The starting design, an antibody Fv, sat across the strands and loops of a DUF4377 domain-containing protein from Bacteroidota. All the structures and binding outcomes described here were computed, not measured.

Target: MKSINKRFYFAFVCALLFVVTSCESEDTDILFSDLEVFVSGTLSGNPRSDLKVAIYETEEDAINEVNALTFPQFTDSAGYAFFQDLEPGFRYWVRVDTTLIHNINETEQLDEGFNEISMTIL

Starting design, numbered sequentially along each chain: VH: QVHLEESGGGLVKPGGSLRLSCVASGFTFSRYRMSWIRQAPGKGLEWLSYIQGDGRSSSNADSMKGRFTISRDNARSSLYLQVHSLRVEDTAVYYCARYRRISRRGGPALDHWGQGTLVTVSS VL: QSALTQPPSASGTPGQRVTISCSGSSSNIGGYAVHWYQQLPGTAPKLLIYSNNKRPSGVPDRFSGSRSGTSASLAISGLRSEDEADYYCAANDNTRPAYVFGTGTKVTVL

Predicted starting complex, target first:
């Protein structure tokens, strides 16, 4: 649904430009998944700020803190961290760290465009 | 054709300020993470900062904290680096660069670079 | 925010194989893929190898990369005069800052 207008428009525009000039359209409009991570305190229920959040392909990588897929992000004052450039159609492992502890959860299979996950940490 | 064009460099006295600009074309700018990198004459590459495609998150190298601020204007396809309190050791060529979007199995790579803009800090 | 360590120089004659090491730590190469950049004299860097061992379109297959533990290597086989350049490794770092370059290696073709 989110990509349907782009695909339809892309094909039409590319055909027109090829007839007159070379087609300038590129794969840079390939849709990716964005992921919003919300972190709250397990006991308080309040948003947790300035916590490191990272994305991994496998649980083992998240546990071992290796092969992170993106730049680590830090939750903002409202408890959110944001990730772009995730490949749609896959599940990902999200790790949140404090100084002493961590929590790791798996996402749903991500759709193109906006996705979200809520996590807690002690 | 992906293109990045830096501007705003020049000669400035110590303690001065500049705003560096990078105009992007040939791709959907708002979907790409961007960085600034500099290179002092005869020296290696030094990473300075990055910013996410939507501008919601950014980070700077610790050594630049408080003096350099990265920002972007997605409506103008432009990346900025505001530099303050310039010192002689900030003399360098400043590059903007774009990260690849495909990131499974590893961190991002800088797949396109501008040609750089020279900042010279001299009394 | 230490740079990744590279030898300052490497050299070879045309047709030889040259390797460039890149040494890091568990916070960078140990946890993140390594990328390599080539900088020809007087030009901007360009991406040479990404995700340890993948070549962008237009990079010849005589360039190859590998990563093991906290170290990485770039190999140039069949060395040619146009390979005379500076080479930098790079990786994410899981601290702040988030990205580090290597110290750079000047390759000279004899």
């Amino acid at each position: 649904m989110k990509s349907i207008n782009k695909r339809f428009y892309f094909a039409f525009v590319c055909a027109l430009l090829f007839v007159v000039t070379s087609c300038e359209s590129e794969d840079t409009d390939i849709l990716f998944s964005d992921l919003e991570v919300f972190v709250s305190g397990t006991l308080s229920g309040n948003p947790r700020s300035d916590l490191k959040v990272a994305i991994y392909e496998t649980e083992e990588d998240a546990i071992n803190e290796v092969n992170a897929l993106t730049f680590p992000q830090f939750t903002d004052s409202a408890g959110y961290a944001f990730f772009q450039d995730l490949e749609p159609g896959f599940r990902y492992w999200v790790r949140v760290d404090t100084t002493l502890i961590h929590n790791i959860n798996e996402t749903e299979q991500l759709d193109e465009g906006f996705n979200e996950i809520s996590m807690t940490i002690l | 054709q992906v293109h990045l064009e830096e501007s705003g460099g020049g000669l400035v006295k110590p303690g001065g300020s500049l705003r560096l600009s990078c105009v992007a074309s040939g791709f959907t700018f708002s979907r790409y993470r961007m960085s600034w990198i500099r290179q002092a004459p005869g020296k290696g590459l030094e990473w300075l900062s990055y910013i996410q495609g939507d501008g919601r998150s950014s980070s700077n190298a610790d050594s630049m904290k408080g003096r350099f601020t990265i920002s972007r204007d997605n409506a103008r396809s432009s990346l900025y680096l505001q530099v303050h309190s310039l010192r002689v050791e900030d003399t360098a060529v400043y590059y903007c660069a774009r990260y690849r979007r495909i990131s499974r199995r590893g961190g991002p790579a800088l797949d396109h670079w501008g040609q750089g803009t020279l900042v010279t800090v001299s009394s | 925010q230490s740079a990744l360590t590279q030898p300052p120089s490497a050299s070879g004659t045309p047709g030889q194989r040259v390797t460039i090491s890149c040494s890091g730590s568990s916070s960078n190469i140990g946890g993140y893929a390594v990328h390599w950049y080539q900088q020809l004299p007087g030009t901007a860097p360009k991406l040479l190898i990404y995700s340890n061992n993948k070549r962008p379109s237009g990079v010849p297959d005589r360039f190859s990369g590998s990563r093991s533990g906290t170290s990485a290597s770039l190999a140039i086989s069949g060395l040619r005069s146009e390979d005379e350049a500076d080479y930098y490794c790079a990786a994410n770092d899981n601290t702040r800052p988030a990205y580090v370059f290597g110290t750079g290696t000047k390759v000279t073709v004899l």

Target Phe71 lay at the centre, surrounded by heavy-chain Tyr50, Tyr99 and Pro108 and by CDR-L3. CDR-H2 hydrogen-bonded to target Gln73 and Gln84, while CDR-H3 arginines paired with target Glu57, Asp85 and Glu87. CDR-L1 ran alongside the target loop bearing Asn67 and Ala68.

The first mutant carried light-chain Tyr32Arg, replacing a CDR-L1 ring that rested on target Ala68. In the prediction, this seemed highly unfavorable to binding, and the starting design remained the current lead. No reliable pose emerged, so I could only infer that a flexible, charged side chain was a poor substitute for a ring against this small nonpolar patch.

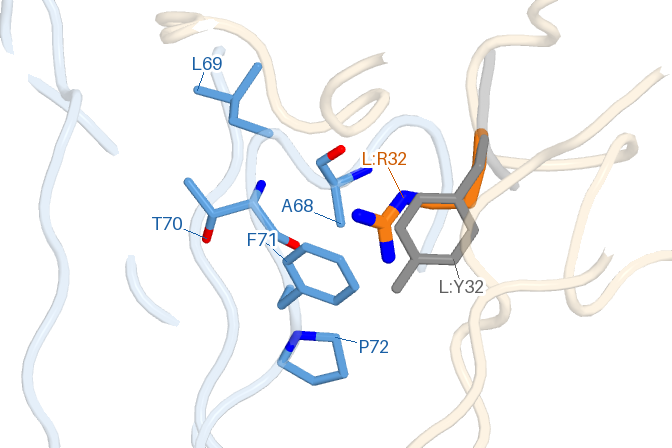
Light-chain Tyr32Arg is laid onto the earlier pose, with the old side chain gray, the new one orange and target Ala68 through Pro72 blue. These views use one predicted model apiece and draw its polar contacts as dashes; the text follows the consensus of the predictions, so the two can differ.

Heavy-chain Arg33Glu reversed a charge in CDR-H1, where the arginine grazed target Thr70, Phe71 and Asp85. This binder was expected to hold the target far more avidly, and it became the current lead. The glutamate only brushed target Phe71 and Gln73. Light-chain Pro97 settled onto target Phe74, while other contacts lapsed, including the salt bridge from light-chain Arg96 to target Asp50. These shifts did not explain so large a gain, though perhaps the arginine had been awkward to bury beside target Phe71.

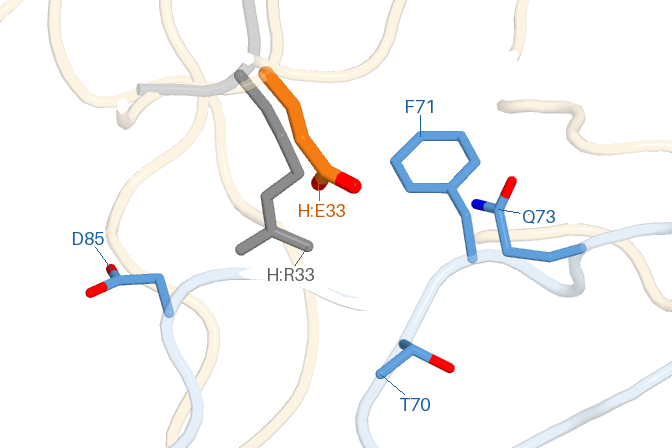
Heavy-chain Arg33Glu is shown with target Thr70, Phe71, Gln73 and Asp85.

Heavy-chain Arg56Leu replaced a CDR-H2 arginine lying against target Phe82. On evaluation, predicted binding was weaker than the current lead's, and the replacement was dropped. Leucine found no lasting partner, and heavy-chain Arg101 lost its salt bridge to target Asp85, although heavy-chain Tyr32 and Ile102 gained contacts. Arginine's reach and flat guanidinium group probably suited the aromatic ring better.

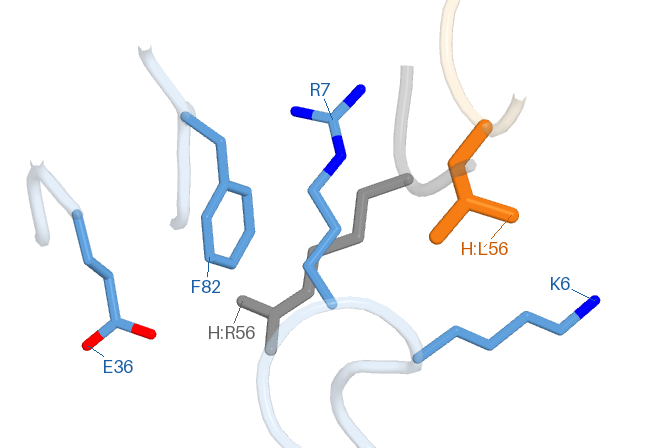
Heavy-chain Arg56Leu is shown with target Lys6, Arg7, Glu36 and Phe82.

The next mutant combined heavy-chain Tyr50Val and Tyr99Phe with light-chain Pro97Phe. Both tyrosines had pressed on target Phe71, with Tyr50 also hydrogen-bonding to target Gln73, and the proline had met target Phe74. As modelled, this sequence bound much more loosely and was discarded. It gave no trustworthy pose. Disruption of the pocket for target Phe71 seemed plausible, but no single replacement could be blamed.

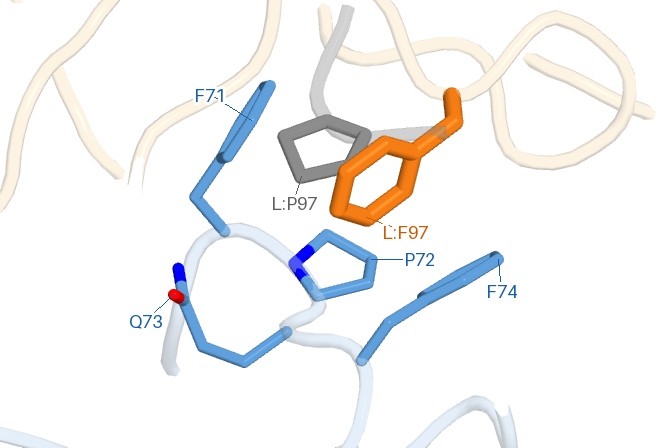
Light-chain Pro97Phe is shown with target Phe71 through Phe74.

Heavy-chain Tyr50Lys changed only the CDR-H2 tyrosine that touched target Phe71 and Gln73. Placed in the current lead, it appeared very damaging to predicted binding and was not kept. The complex could not be placed with confidence. Presumably lysine supplied neither the aromatic face nor the well-positioned hydroxyl.

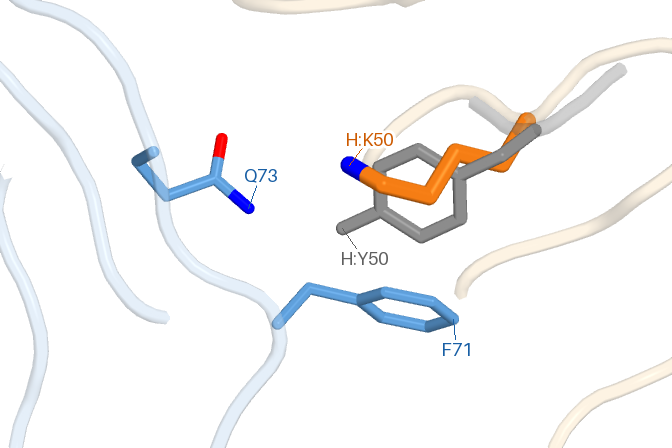
Heavy-chain Tyr50Lys is shown with target Phe71 and Gln73.

Heavy-chain Tyr50Phe kept the ring that met target Phe71 and removed the hydroxyl that reached target Gln73. This binder was expected to be much less avid than the current lead, so tyrosine stayed. Phenylalanine still lay against target Phe71, but the hydrogen bond was gone. Heavy-chain Arg31 also traded its packing against target Phe32 for a salt bridge to target Asp85. So large a penalty for removing an oxygen suggested that the bond to target Gln73 mattered greatly.

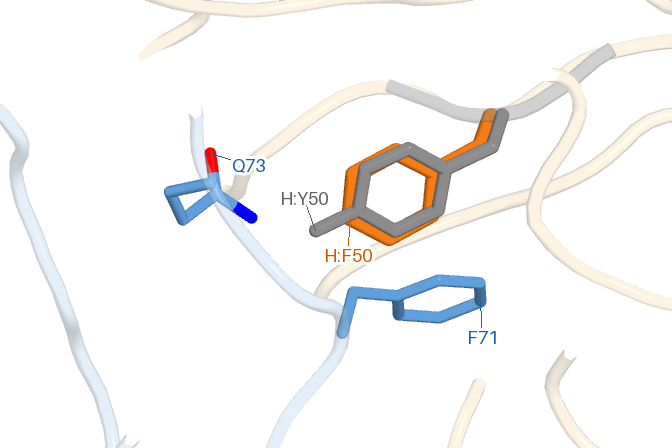
Heavy-chain Tyr50Phe is shown with target Phe71 and Gln73.

Light-chain Ala33Tyr enlarged a CDR-L1 residue that had no consistent contact with the target. The mutant was computed to bind more strongly and became the current lead. The new ring leaned on target Asn67, and light-chain Gly31 regained a backbone hydrogen bond with target Ala68. Tyrosine likely spanned a gap that alanine had left open beside this loop.

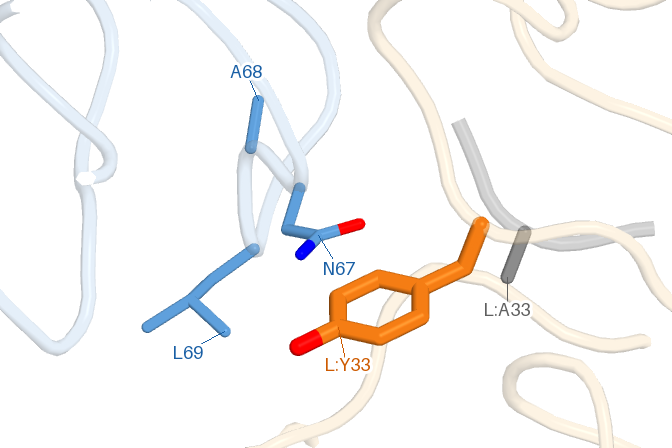
Light-chain Ala33Tyr is shown with target Asn67, Ala68 and Leu69.

Heavy-chain Tyr50Lys was then tried in this new background, again replacing the partner of target Phe71 and Gln73. The sequence bound far more loosely in the prediction and was set aside. This time there was a pose to read: the lysine and heavy-chain Glu33 both lay against target Phe71, but the lysine made no hydrogen bond to target Gln73. As with phenylalanine, packing alone appeared insufficient.

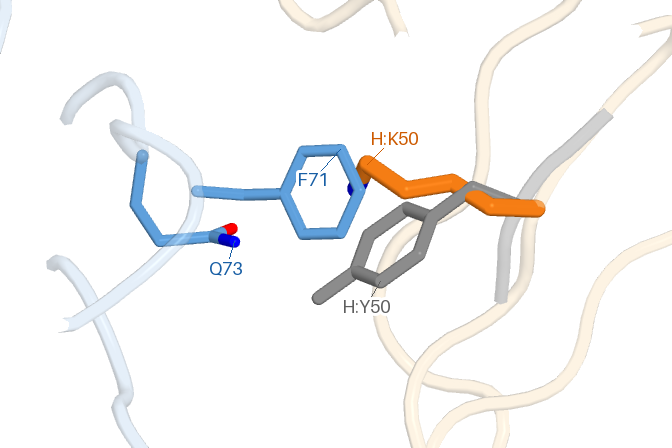
Heavy-chain Tyr50Lys is drawn beside target Phe71 and Gln73.

Heavy-chain Ile102Pro altered a CDR-H3 residue that sat against target Leu69 and Thr70. It seemed of little consequence for modelled binding, and the current lead stood. Proline kept target Thr70 and met target Asp85 in place of Leu69, while the backbone of heavy-chain Arg104 gained a hydrogen bond to target Glu87. The gains and losses may simply have cancelled.

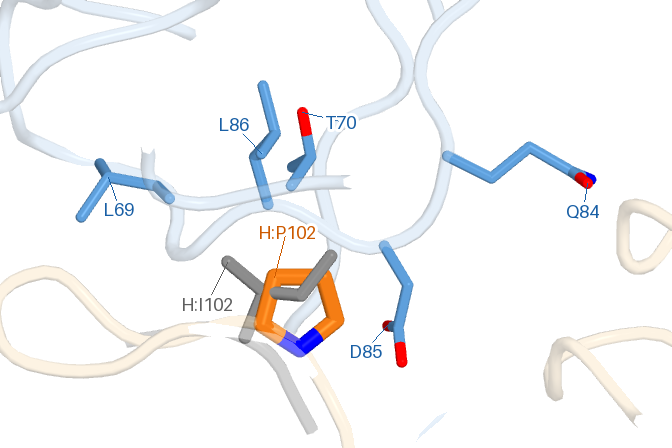
Heavy-chain Ile102Pro is shown with target Leu69, Thr70 and Gln84 through Leu86.

Heavy-chain Thr28Leu, Arg56Met and Pro108Ser came together. The threonine had no stable contact, the arginine covered target Phe82, and the proline nestled against target Thr70 and Phe71. The mutant was expected to bind less avidly and was not carried forward. Leucine skimmed target Asp27 and Phe32, methionine lost hold of the target, and serine retained only target Phe71. New contacts from heavy-chain Glu33, Asp54 and Ile102 apparently did not compensate. Losing the contact with target Phe82 echoed Arg56Leu, although the replacements' effects could not be separated.

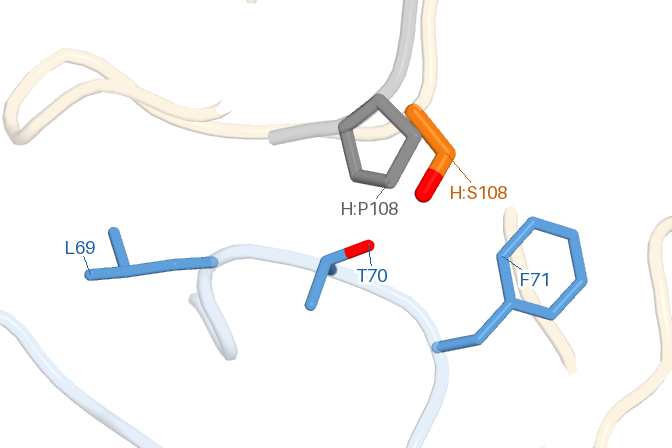
Heavy-chain Pro108Ser is shown with target Leu69, Thr70 and Phe71.

Heavy-chain Arg105Leu replaced a CDR-H3 arginine in glancing contact with target Glu57 and Leu69. Computed binding was about as strong as that of the current lead, which was retained. Leucine made no persistent contact, while light-chain Asn94 came against target Lys52. The arginine's charge had apparently contributed little, despite the nearby glutamate.

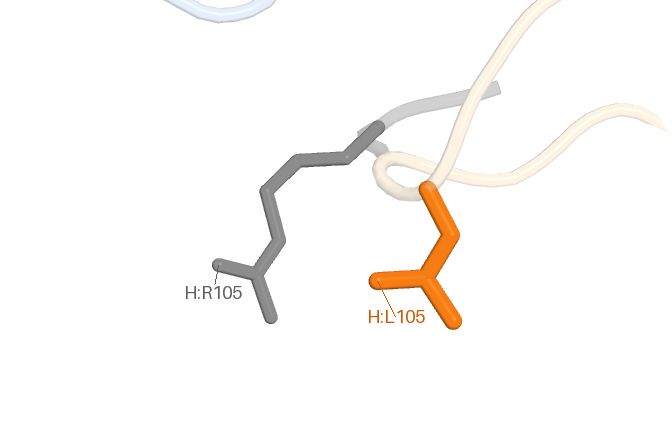
Heavy-chain Arg105Leu is shown with the old binder laid onto the new pose and no target residue near enough to draw.

Heavy-chain Arg105Gly removed that same side chain from the edge of target Glu57 and Leu69. This sequence was predicted to bind more tightly and became the current lead. The glycine backbone hydrogen-bonded to target Glu57, and that of heavy-chain Arg104 to target Glu87. Since leucine had also removed the charge, without benefit, the likelier explanation was that glycine let the main chain turn toward these residues.

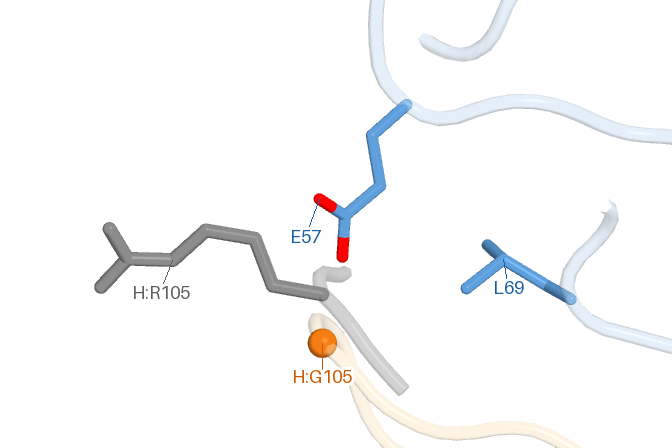
Heavy-chain Arg105Gly is shown with target Glu57 and Leu69.

Light-chain Gly31Ser added a small side chain where CDR-L1 paired, backbone to backbone, with target Asn67. It appeared to make little difference to predicted binding, and glycine was kept. Serine preserved the pairing and added a hydrogen bond to the backbone of target Glu65, which perhaps only replaced one to water.

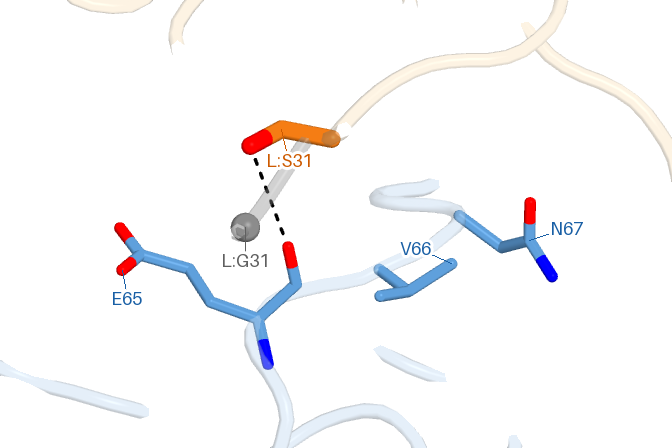
Light-chain Gly31Ser is shown with target Glu65, Val66 and Asn67.

Another mutant joined heavy-chain Ile102Pro and Ser103Leu with light-chain Asn92Ala. In the current lead, the isoleucine rested on target Thr70, the serine grazed target Leu69 and Glu87, and the asparagine just reached target Phe71 and Pro72. The combination was expected to bind more avidly and took over as the current lead. Proline fitted against target Thr70, Asp85 and Leu86, leucine against target Glu87, and alanine against target Phe71. Heavy-chain Ser30 and Arg101 gained hydrogen bonds to target Gln84 and the Asp85 backbone, respectively. Closer nonpolar packing was a plausible cause, but the credit belonged to the set, since proline alone had been neutral earlier and the others were never tried singly.

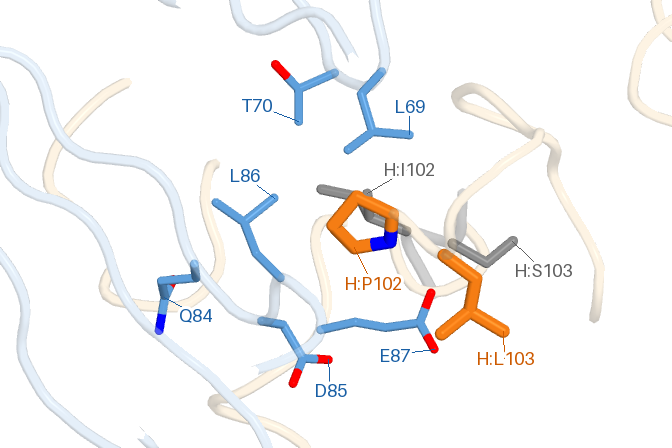
Heavy-chain Ile102Pro and Ser103Leu are shown with target Leu69, Thr70 and Gln84 through Glu87.

Heavy-chain Gly107Pro changed a CDR-H3 residue that lightly touched target Ala68 and Leu69. Modelled binding was far weaker, and the current lead stood. Proline pressed against target Ala68, Leu69 and Thr70, and heavy-chain Glu33 against target Phe71. However, heavy-chain Pro102 came off target Thr70, and the newly gained hydrogen bonds of heavy-chain Ser30 and Arg101 disappeared. The rigid ring probably bought local contact at the expense of the loop's overall fit.

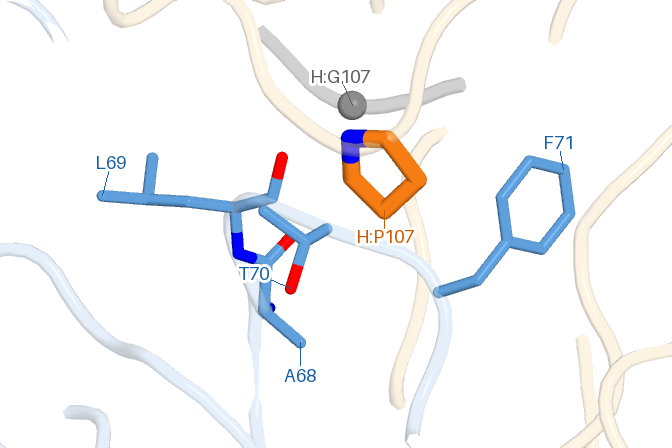
Heavy-chain Gly107Pro is shown with target Ala68 through Phe71.

The best design overall carried heavy-chain Arg33Glu, Ile102Pro, Ser103Leu and Arg105Gly with light-chain Ala33Tyr and Asn92Ala. It was predicted to bind far better than the start, through a confidently modelled interface.

Final design: VH: QVHLEESGGGLVKPGGSLRLSCVASGFTFSRYEMSWIRQAPGKGLEWLSYIQGDGRSSSNADSMKGRFTISRDNARSSLYLQVHSLRVEDTAVYYCARYRRPLRGGGPALDHWGQGTLVTVSS VL: QSALTQPPSASGTPGQRVTISCSGSSSNIGGYYVHWYQQLPGTAPKLLIYSNNKRPSGVPDRFSGSRSGTSASLAISGLRSEDEADYYCAAADNTRPAYVFGTGTKVTVL

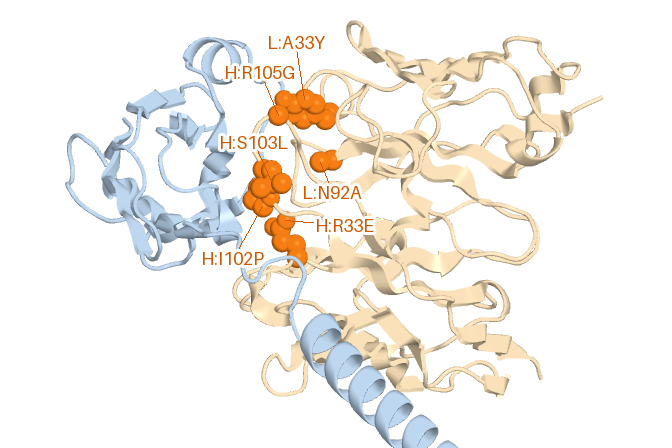
The final complex is shown with the target pale blue, the binder pale orange and the side chains that differ from the start as orange spheres.

Taken together, the predictions favored an aromatic, largely nonpolar pocket around target Phe71, with tyrosine at heavy-chain 50 to hydrogen-bond to target Gln73 as well. They favored arginine at heavy-chain 56 against target Phe82, glutamate over arginine at heavy-chain 33, and tyrosines at light-chain 32 and 33 along target Ala68 and Asn67. In CDR-H3, heavy-chain Arg101 and Arg104 paired with the target's acidic residues, though neither was varied, while heavy-chain 105 did best as glycine. Proline and leucine at heavy-chain 102 and 103 were favored as a set with alanine at light-chain 92. The predictions argued against losing the heavy-chain Tyr50 hydroxyl, making heavy-chain 56 nonpolar, putting arginine at light-chain 32 or stiffening heavy-chain 107 with proline, even where the replacement brought new contacts.